The target was a bacterial HicA family toxin of a type II toxin-antitoxin system, with the sequence: MKSLSSREVIKMLEADGWVHVRTKGDHHQYKHPTKPGRVTVAHPVKDIPPKTLRSIYRQAGWNWDERK

The starting antibody Fv, numbered sequentially along each chain, was: VH: EVQLVESGGSVVQPGRALRLSCAASGISIGSNPSYWVRQAPGKGLEWLGYITSAGGRTYYADSVKGRFTISRDNSKNTLYLQMNSLRIEDTAVYYCAKIIANPGEDGYWDQVWGQGTTVTVSS VL: QSVLTQPRSVSGSPGQSVTISCTGTSSVIGDDDDVSWYQQHPGKAPKFMIYDVSERPSGVPDRFSGSKSGNTASLIISGLQAEDEADYYCSSALNEHTMVFGGGTQLTVL

This is the structural model for those sequences.
Amino acid sequence: MKSLSSREVIKMLEADGWVHVRTKGDHHQYKHPTKPGRVTVAHPVKDIPPKTLRSIYRQAGWNWDERK
Amino acid sequence: EVQLVESGGSVVQPGRALRLSCAASGISIGSNPSYWVRQAPGKGLEWLGYITSAGGRTYYADSVKGRFTISRDNSKNTLYLQMNSLRIEDTAVYYCAKIIANPGEDGYWDQVWGQGTTVTVSS
Amino acid sequence: QSVLTQPRSVSGSPGQSVTISCTGTSSVIGDDDDVSWYQQHPGKAPKFMIYDVSERPSGVPDRFSGSKSGNTASLIISGLQAEDEADYYCSSALNEHTMVFGGGTQLTVL
């Protein structure tokens, strides 16, 4: 399974319209103008663990099965 | 201070094209999403679409999809609305708006709006 | 006709409270949907007043508050003042990347 860094995930969030709205420690929280909820990303992280990355996909409303 | 100033509104005939501009100051136009919204005379607000910060992805309301294109030029700090195949029902005041966020521990979410530019489509 | 329904008008006296409703289907105002509110004075641009159902941007007085119950969001204005006379719009996501405004409510302060 291909890993992603937190930097890569943040770029994907921003491309999808998510906005960085809060930082607490190394946790960065994102909000979207038209999608519900929040996405939290620990940053910096070189290789996001698979279970954590799947949770980020769920929070962002991204299809886990369409990953490349 | 963050400011948005729309321009380019005019009187045009149906079927013509027009490009509106939204000049930003005090913030980068490429940071956070930006919206276009219109308001026909005596009517309510109608959301038209937005452009995202990274990648510059654009999304549109069904009423304008295929006719309107949102773009930006970061070097001029300006957002654009290209309007093609204009119809009488496109007559409105056009606003740009921008999401503002300050990501601290008590970070906040806000919006800044321009004062609008008027487009009149008539024959 | 907007998918978000607001009353055409409401009125109140200075010092009283008023409530402006915004009703939609569960797909636009459901448990997870965020609702925003905007104030617009005549001839002016809209001002962002409430987001995430009940949160206020910096500089919005706490006499403006929001709530949601079922498929109805409410804007509550307490301690009504003359300058609160304006049009008020709710908004919510229509789908994943689009949003919609309600039809607007004219508030008169008598």
């Amino acid at each position: 399974m291909k890993s992603l860094s937190s930097r890569e995930v943040i770029k994907m969030l921003e491309a999808d319209g998510w906005v960085h709205v809060r930082t607490k420690g190394d946790h960065h929280q994102y909000k979207h103008p038209t999608k519900p909820g929040r996405v939290t990303v620990a940053h910096p992280v070189k290789d996001i663990p698979p279970k954590t990355l799947r949770s980020i996909y769920r929070q962002a409303g991204w299809n886990w099965d369409e990953r490349k | 201070e963050v400011q948005l100033v729309e321009s380019g509104g005019s009187v045009v005939q149906p079927g013509r094209a027009l490009r509106l501009s939204c000049a930003a100051s005090g913030i980068s136009i490429g940071s956070n999403p930006s919206y276009w919204v219109r308001q026909a005379p005596g009517k309510g607000l109608e959301w038209l679409g937005y452009i995202t910060s990274a990648g510059g992805r654009t999304y549109y309301a069904d009423s304008v999809k295929g006719r309107f294109t949102i773009s930006r030029d970061n070097s001029k700090n300006t957002l654009y609305l290209q309007m093609n195949s204009l119809r009488i029902e496109d007559t409105a005041v056009y606003y740009c708006a921008k999401i503002i966020a300050n990501p601290g521990e008590d970070g906040y979410w806000d919006q800044v709006w321009g004062q609008g530019t008027t487009v009149t489509v008539s024959s | 006709q907007s998918v978000l329904t607001q009353p055409r008008s409401v009125s109140g006296s200075p010092g009283q409270s008023v409530t402006i409703s915004c009703t939609g289907t569960s797909s636009v105002i459901g448990d997870d949907d965020d609702v925003s509110w905007y104030q617009q004075h005549p001839g002016k641009a809209p001002k962002f007043m409430i987001y995430d159902v009940s949160e206020r941007p910096s500089g919005v007085p706490d006499r403006f508050s929001g709530s949601k119950s079922g498929n109805t969001a409410s804007l509550i204005i307490s301690g009504l003042q003359a300058e609160d006379e304006a049009d008020y719009y709710c908004s919510s996501a229509l789908n994943e990347h689009t949003m919609v405004f309600g039809g607007g409510t004219q508030l008169t302060v008598l």

All structures and binding effects described here were computed, not measured, and may be mistaken.

Owing to heavy A54D, the mutation of the first step, the complex was predicted to weaken sharply. The alanine, in CDR-H2, had rested against the helical target residues E14 and A15, whereas the variant could not be placed on the target with confidence. Aspartate may have been too large for the spot, and its negative charge beside target E14 may have added to the cost. The starting design remained the incumbent.

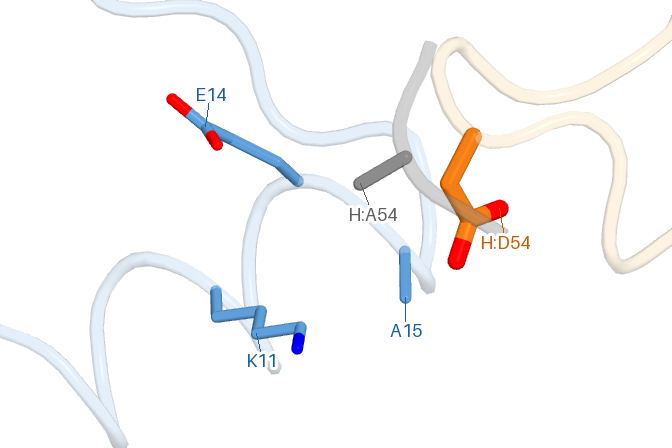
Heavy A54D beside target K11, E14 and A15, with the old side chain in gray, the new one in orange and the target's residues in blue. Each close-up shows one of several predicted models, with close polar atoms joined by dashes; the text follows the consensus of the predictions, so the two can differ.

Once light E96P was introduced in CDR-L3, the predicted interaction weakened greatly. The glutamate had made a backbone hydrogen bond to target T34 and had lain along target K35, forming a salt bridge with it. No reliable binding mode emerged with proline, which removes both the charge and the backbone amide hydrogen and may have forced the loop out of shape.

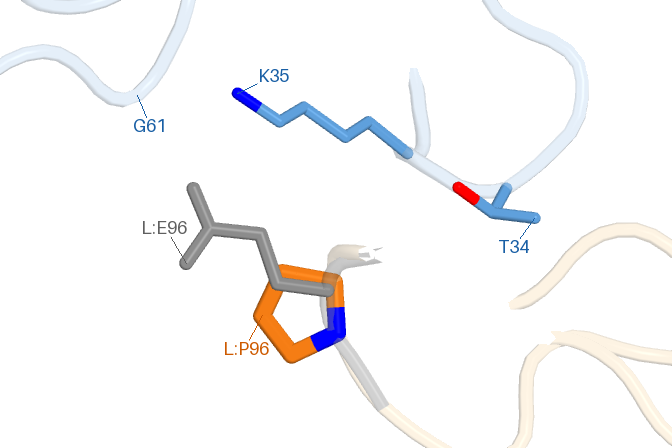
Light E96P, laid onto the earlier design's pose, with target T34, K35 and G61.

Relative to the incumbent, heavy A101L made the antibody a far poorer predicted binder. This CDR-H3 alanine had only grazed the target strand at V19, H20 and V21, and the leucine variant had no dependable docked structure. The light contact apparently did not mean that there was room for a larger side chain.

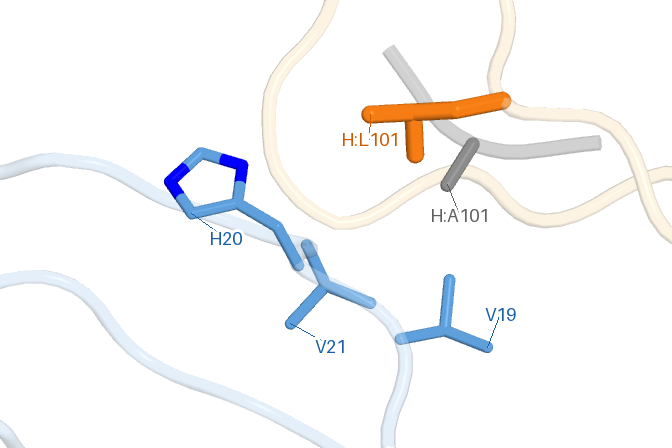
Heavy A101L with target V19, H20 and V21.

Judged against the incumbent, the heavy W109K variant had a much looser modelled hold on the target. The CDR-H3 tryptophan had spread across target V19, V21, K31 and P33, and with lysine the placement of the antibody became uncertain. A narrow, flexible chain probably could not cover this largely nonpolar patch as the indole ring had, and it would also have brought a like charge near target K31.

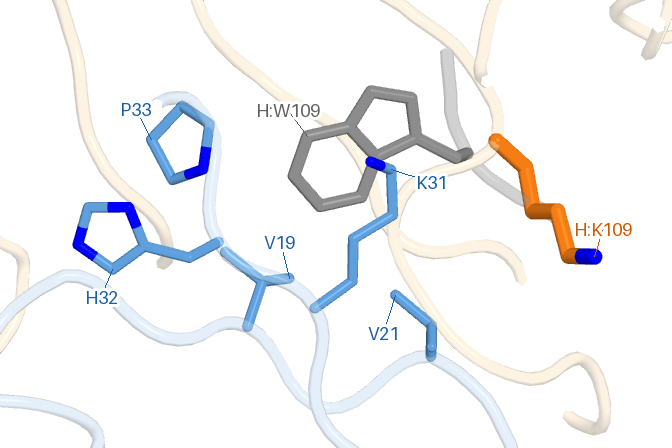
Heavy W109K, laid onto the earlier design's pose, with target V19, V21, K31, H32 and P33.

With light T98Y, the complex was predicted to stay about as stable as before. Threonine and tyrosine at this CDR-L3 position both merely brushed target T34. The ring seemed to be accommodated without finding anything new to bind, and the mutation was not kept.

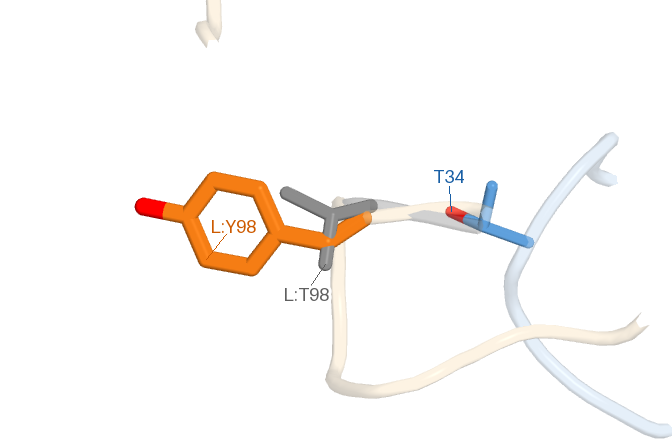
Light T98Y with target T34.

When heavy A54F was introduced, the computed interaction weakened severely. The alanine's fit against target E14 and A15 gave way to a complex with no trustworthy arrangement. Since an uncharged replacement fared as badly as aspartate, limited space against the helix was the likelier common cause.

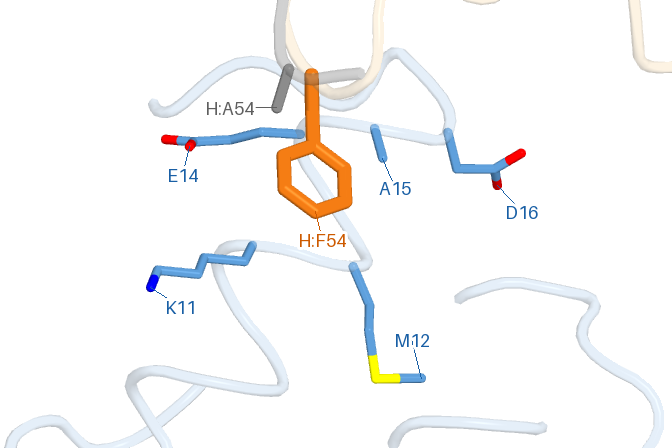
Heavy A54F, laid onto the earlier design's pose, with target K11, M12, E14, A15 and D16.

Compared with the incumbent, heavy G104L gave a better predicted binder. The CDR-H3 glycine had formed a backbone-to-backbone hydrogen bond with target T23, but the leucine made no lasting contact with the target. Nearby, heavy D106 gained a salt bridge to target R22, while heavy P103 lost its hydrogen bond to target T23, heavy I99 its packing on target V19, and heavy W109 its packing on target P33. The benefit was therefore probably indirect, perhaps from a less flexible loop settling into a different shape. This variant became the incumbent.

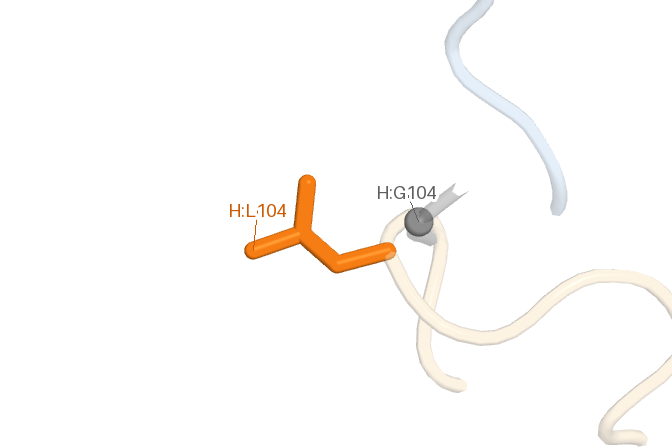
Heavy G104L, with no target residue close enough to be drawn.

Set against the new incumbent, the light M99Y variant's predicted hold was far looser. The methionine, in CDR-L3, had by then only a marginal contact with target T34, yet the tyrosine variant yielded no credible complex. The loss of so small a contact could hardly explain this, and the rigid ring may instead have crowded the interface or the neighbouring antibody loops.

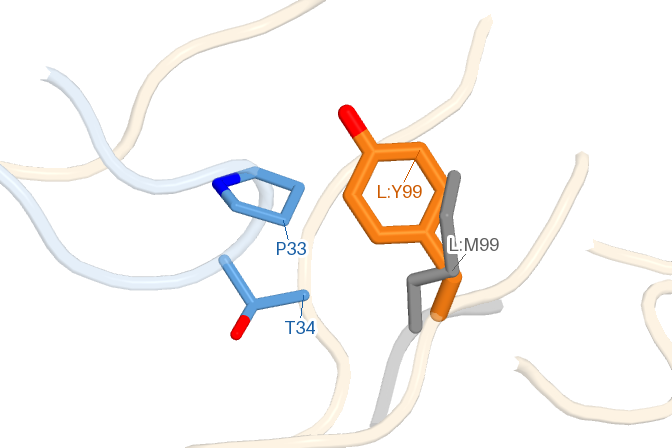
Light M99Y with target P33 and T34.

Following heavy R57Y in CDR-H2, the modelled complex remained essentially as strong as before. Arginine and tyrosine both leaned on target A15, and in the variant heavy A54 added a main-chain hydrogen bond to target E14. The arginine's initial salt bridge to target D16 was already absent in the incumbent, so there may have been little to lose with the charge. Arginine was retained.

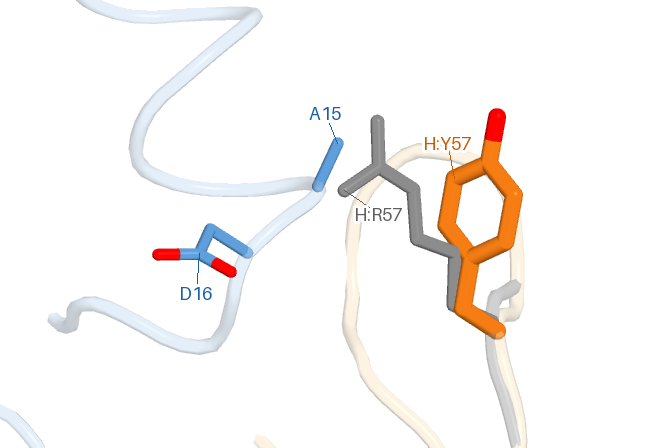
Heavy R57Y with target A15 and D16.

Once light D32M was made in CDR-L1, the interaction was predicted to weaken. Aspartate had packed against target P36, whereas methionine only skimmed target T34. Heavy T52 gained packing on target D16 and heavy A54 a backbone hydrogen bond with target A15, but heavy Y50 lost contact with target P33, heavy R57 left target A15, and light H97 lost its hydrogen bond to target D16. Such scattered changes suggested that the longer side chain had shifted the antibody on the target.

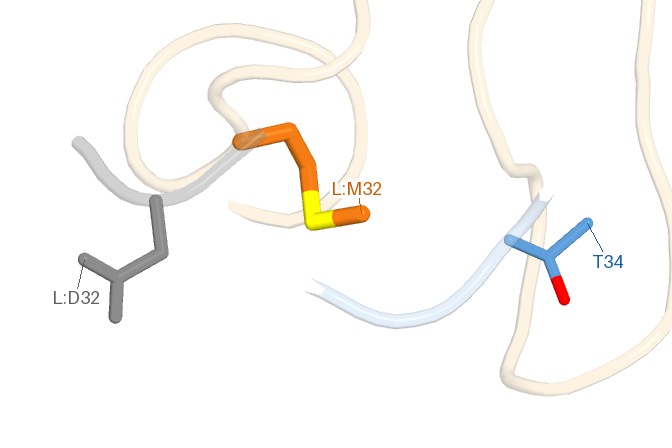
Light D32M with target T34, the old binder laid onto the new pose.

Relative to the incumbent, light T98I produced a poorer predicted binder. Isoleucine touched target T34 as faintly as threonine had, but the adjacent light H97 no longer packed on target K35. The cost may have come through that neighbour, although the contacts did not explain why isoleucine should disturb it when the larger tyrosine had been tolerated earlier.

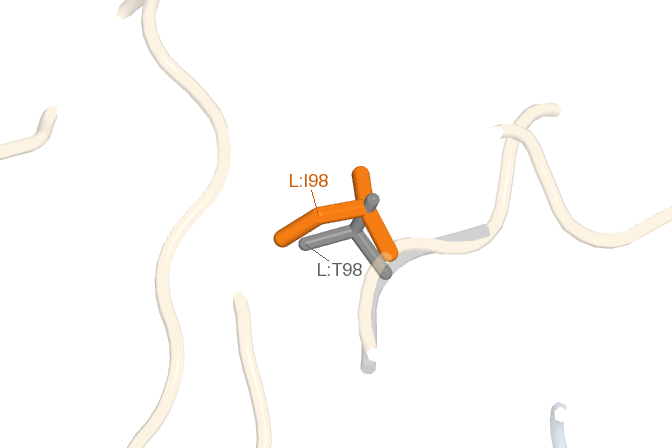
Light T98I, with no target residue near enough to be shown.

Judged against the incumbent, the light E96Y variant was expected to hold the target more loosely. Tyrosine preserved the glutamate's backbone hydrogen bond to target T34 and its packing on target K35. Heavy I99 regained target V19, but light H97 again lost target K35. The glutamate had no salt bridge in this incumbent, though its charge may still have suited the nearby lysine. The milder penalty than with proline was consistent with a need to preserve the backbone geometry here.

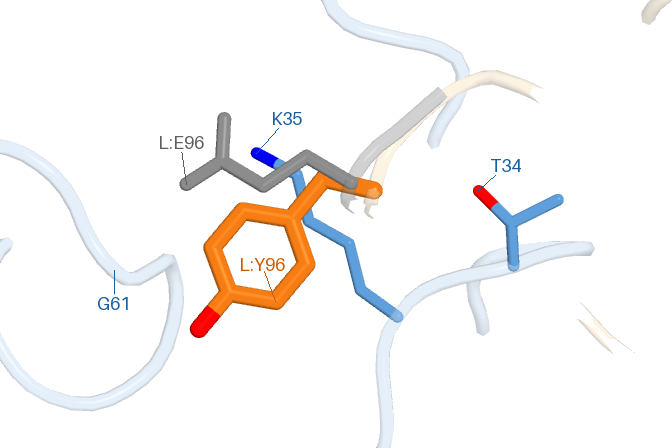
Light E96Y with target T34, K35 and G61.

Owing to light D34L in CDR-L1, the complex was predicted to strengthen. The aspartate had formed a salt bridge with target K31 in the starting design, but in the incumbent it made only glancing contact with target K31 and P36. Leucine packed against target T34, K35 and P36. An underused charge had apparently been exchanged for a nonpolar side chain suited to the proline ring and the carbon portions of the threonine and lysine. The mutation was carried forward alongside heavy G104L.

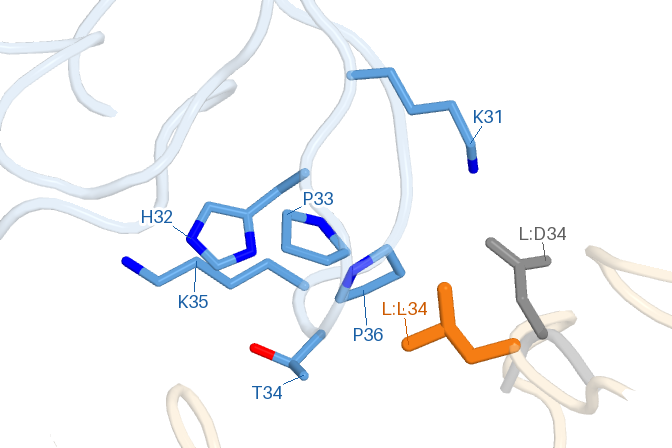
Light D34L with target K31, H32, P33, T34, K35 and P36.

After heavy A54I was introduced, the predicted interaction weakened. In the incumbent, alanine had packed on target E14 and A15 and shared a backbone hydrogen bond with the latter. Isoleucine kept no stable contact, and new packing of heavy S53 on target E14 did not compensate. As with aspartate and phenylalanine, a larger side chain seemed unable to sit so close to the helix.

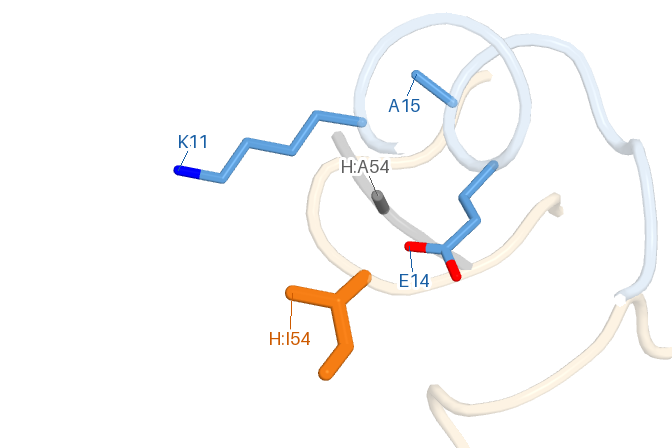
Heavy A54I with target K11, E14 and A15.

Compared with the incumbent, heavy I100L made the antibody a much poorer binder in the prediction. This CDR-H3 isoleucine had no persistent contact with the target, yet its isomer left the complex without a well-defined pose. The contacts offered no explanation, though the β-branched side chain may have supported the loop's shape from within.

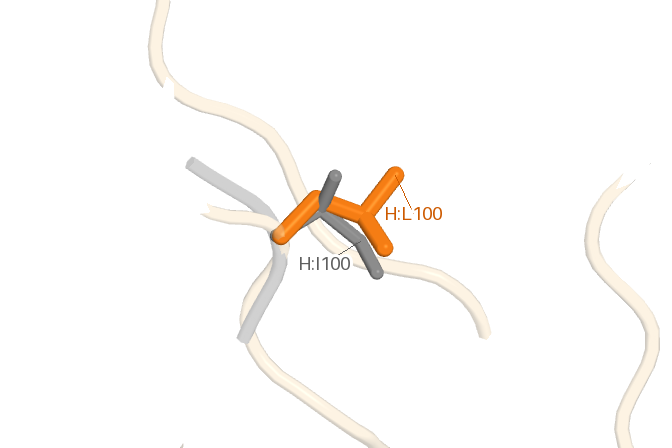
Heavy I100L, laid onto the earlier design's pose, with no target residue close enough to be drawn.

Set against the incumbent, the light D32S variant had a firmer predicted hold on the target. Serine gave up the aspartate's packing on target P36 without forming a lasting contact of its own, and heavy A54 ceased to pack on target E14. These losses did not account for the gain. Given the earlier result with methionine, removing the charge alone seemed insufficient, and a small polar residue may have better suited this part of CDR-L1. The variant became the incumbent.

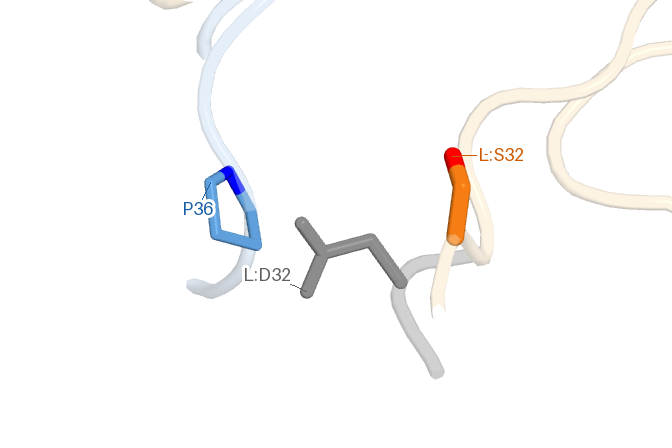
Light D32S with target P36.

With heavy R57K, the computed stability of the complex was about unchanged. In this incumbent the arginine packed on target A15 and once more formed a salt bridge with target D16, whereas lysine only brushed A15. Together with the tyrosine result, this suggested that the salt bridge contributed little. The mutation was not adopted.

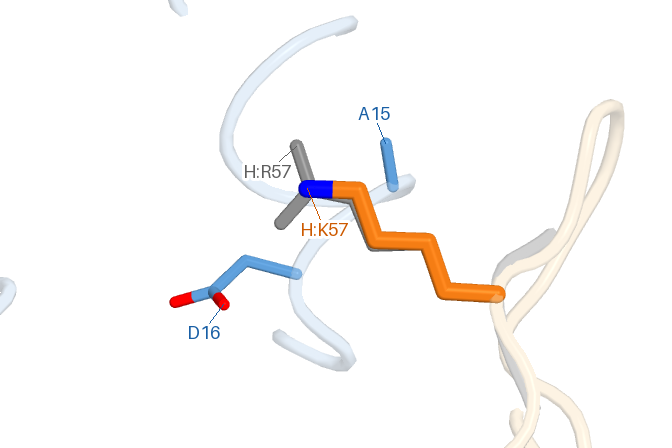
Heavy R57K with target A15 and D16.

The best design overall thus carried heavy G104L + light D34L + light D32S. It had a confidently modelled interface and was predicted to bind far better than the starting antibody. Its sequence was: VH: EVQLVESGGSVVQPGRALRLSCAASGISIGSNPSYWVRQAPGKGLEWLGYITSAGGRTYYADSVKGRFTISRDNSKNTLYLQMNSLRIEDTAVYYCAKIIANPLEDGYWDQVWGQGTTVTVSS VL: QSVLTQPRSVSGSPGQSVTISCTGTSSVIGDSDLVSWYQQHPGKAPKFMIYDVSERPSGVPDRFSGSKSGNTASLIISGLQAEDEADYYCSSALNEHTMVFGGGTQLTVL

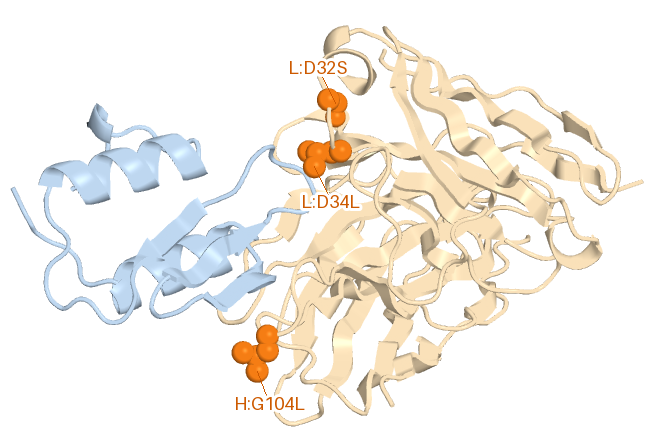
The whole final complex, with the target in pale blue, the binder in pale orange and the side chains that differ from the start as orange spheres.

Taken together, the predictions favored a broad aromatic side chain, heavy W109, over target V19, V21, K31 and P33, with heavy N32, P33, I99 and P103 extending the packing around it. At the target helix they favored small CDR-H2 residues, with heavy T52 and S53 hydrogen bonding to the backbone of target A15 and E14 and alanine at heavy 54. Along the target loop at T34 and K35, they preferred leucine to aspartate at light 34 and glutamate at light 96, while light H97 reached both target K35 and D16. Acidic residues met basic ones at heavy D106 with target R22, and at light D52 with target K31 and R38, although neither position was mutated.

Away from direct contact, the predictions favored leucine at heavy 104, serine at light 32 and the original isoleucine at heavy 100, while heavy 57 tolerated both replacements tried. The changes to avoid were added bulk at heavy 54, heavy 101 or light 99, lysine at heavy 109, proline or tyrosine at light 96, methionine at light 32 and isoleucine at light 98. A faint contact with this target was not, by itself, a sign that a position could be changed freely.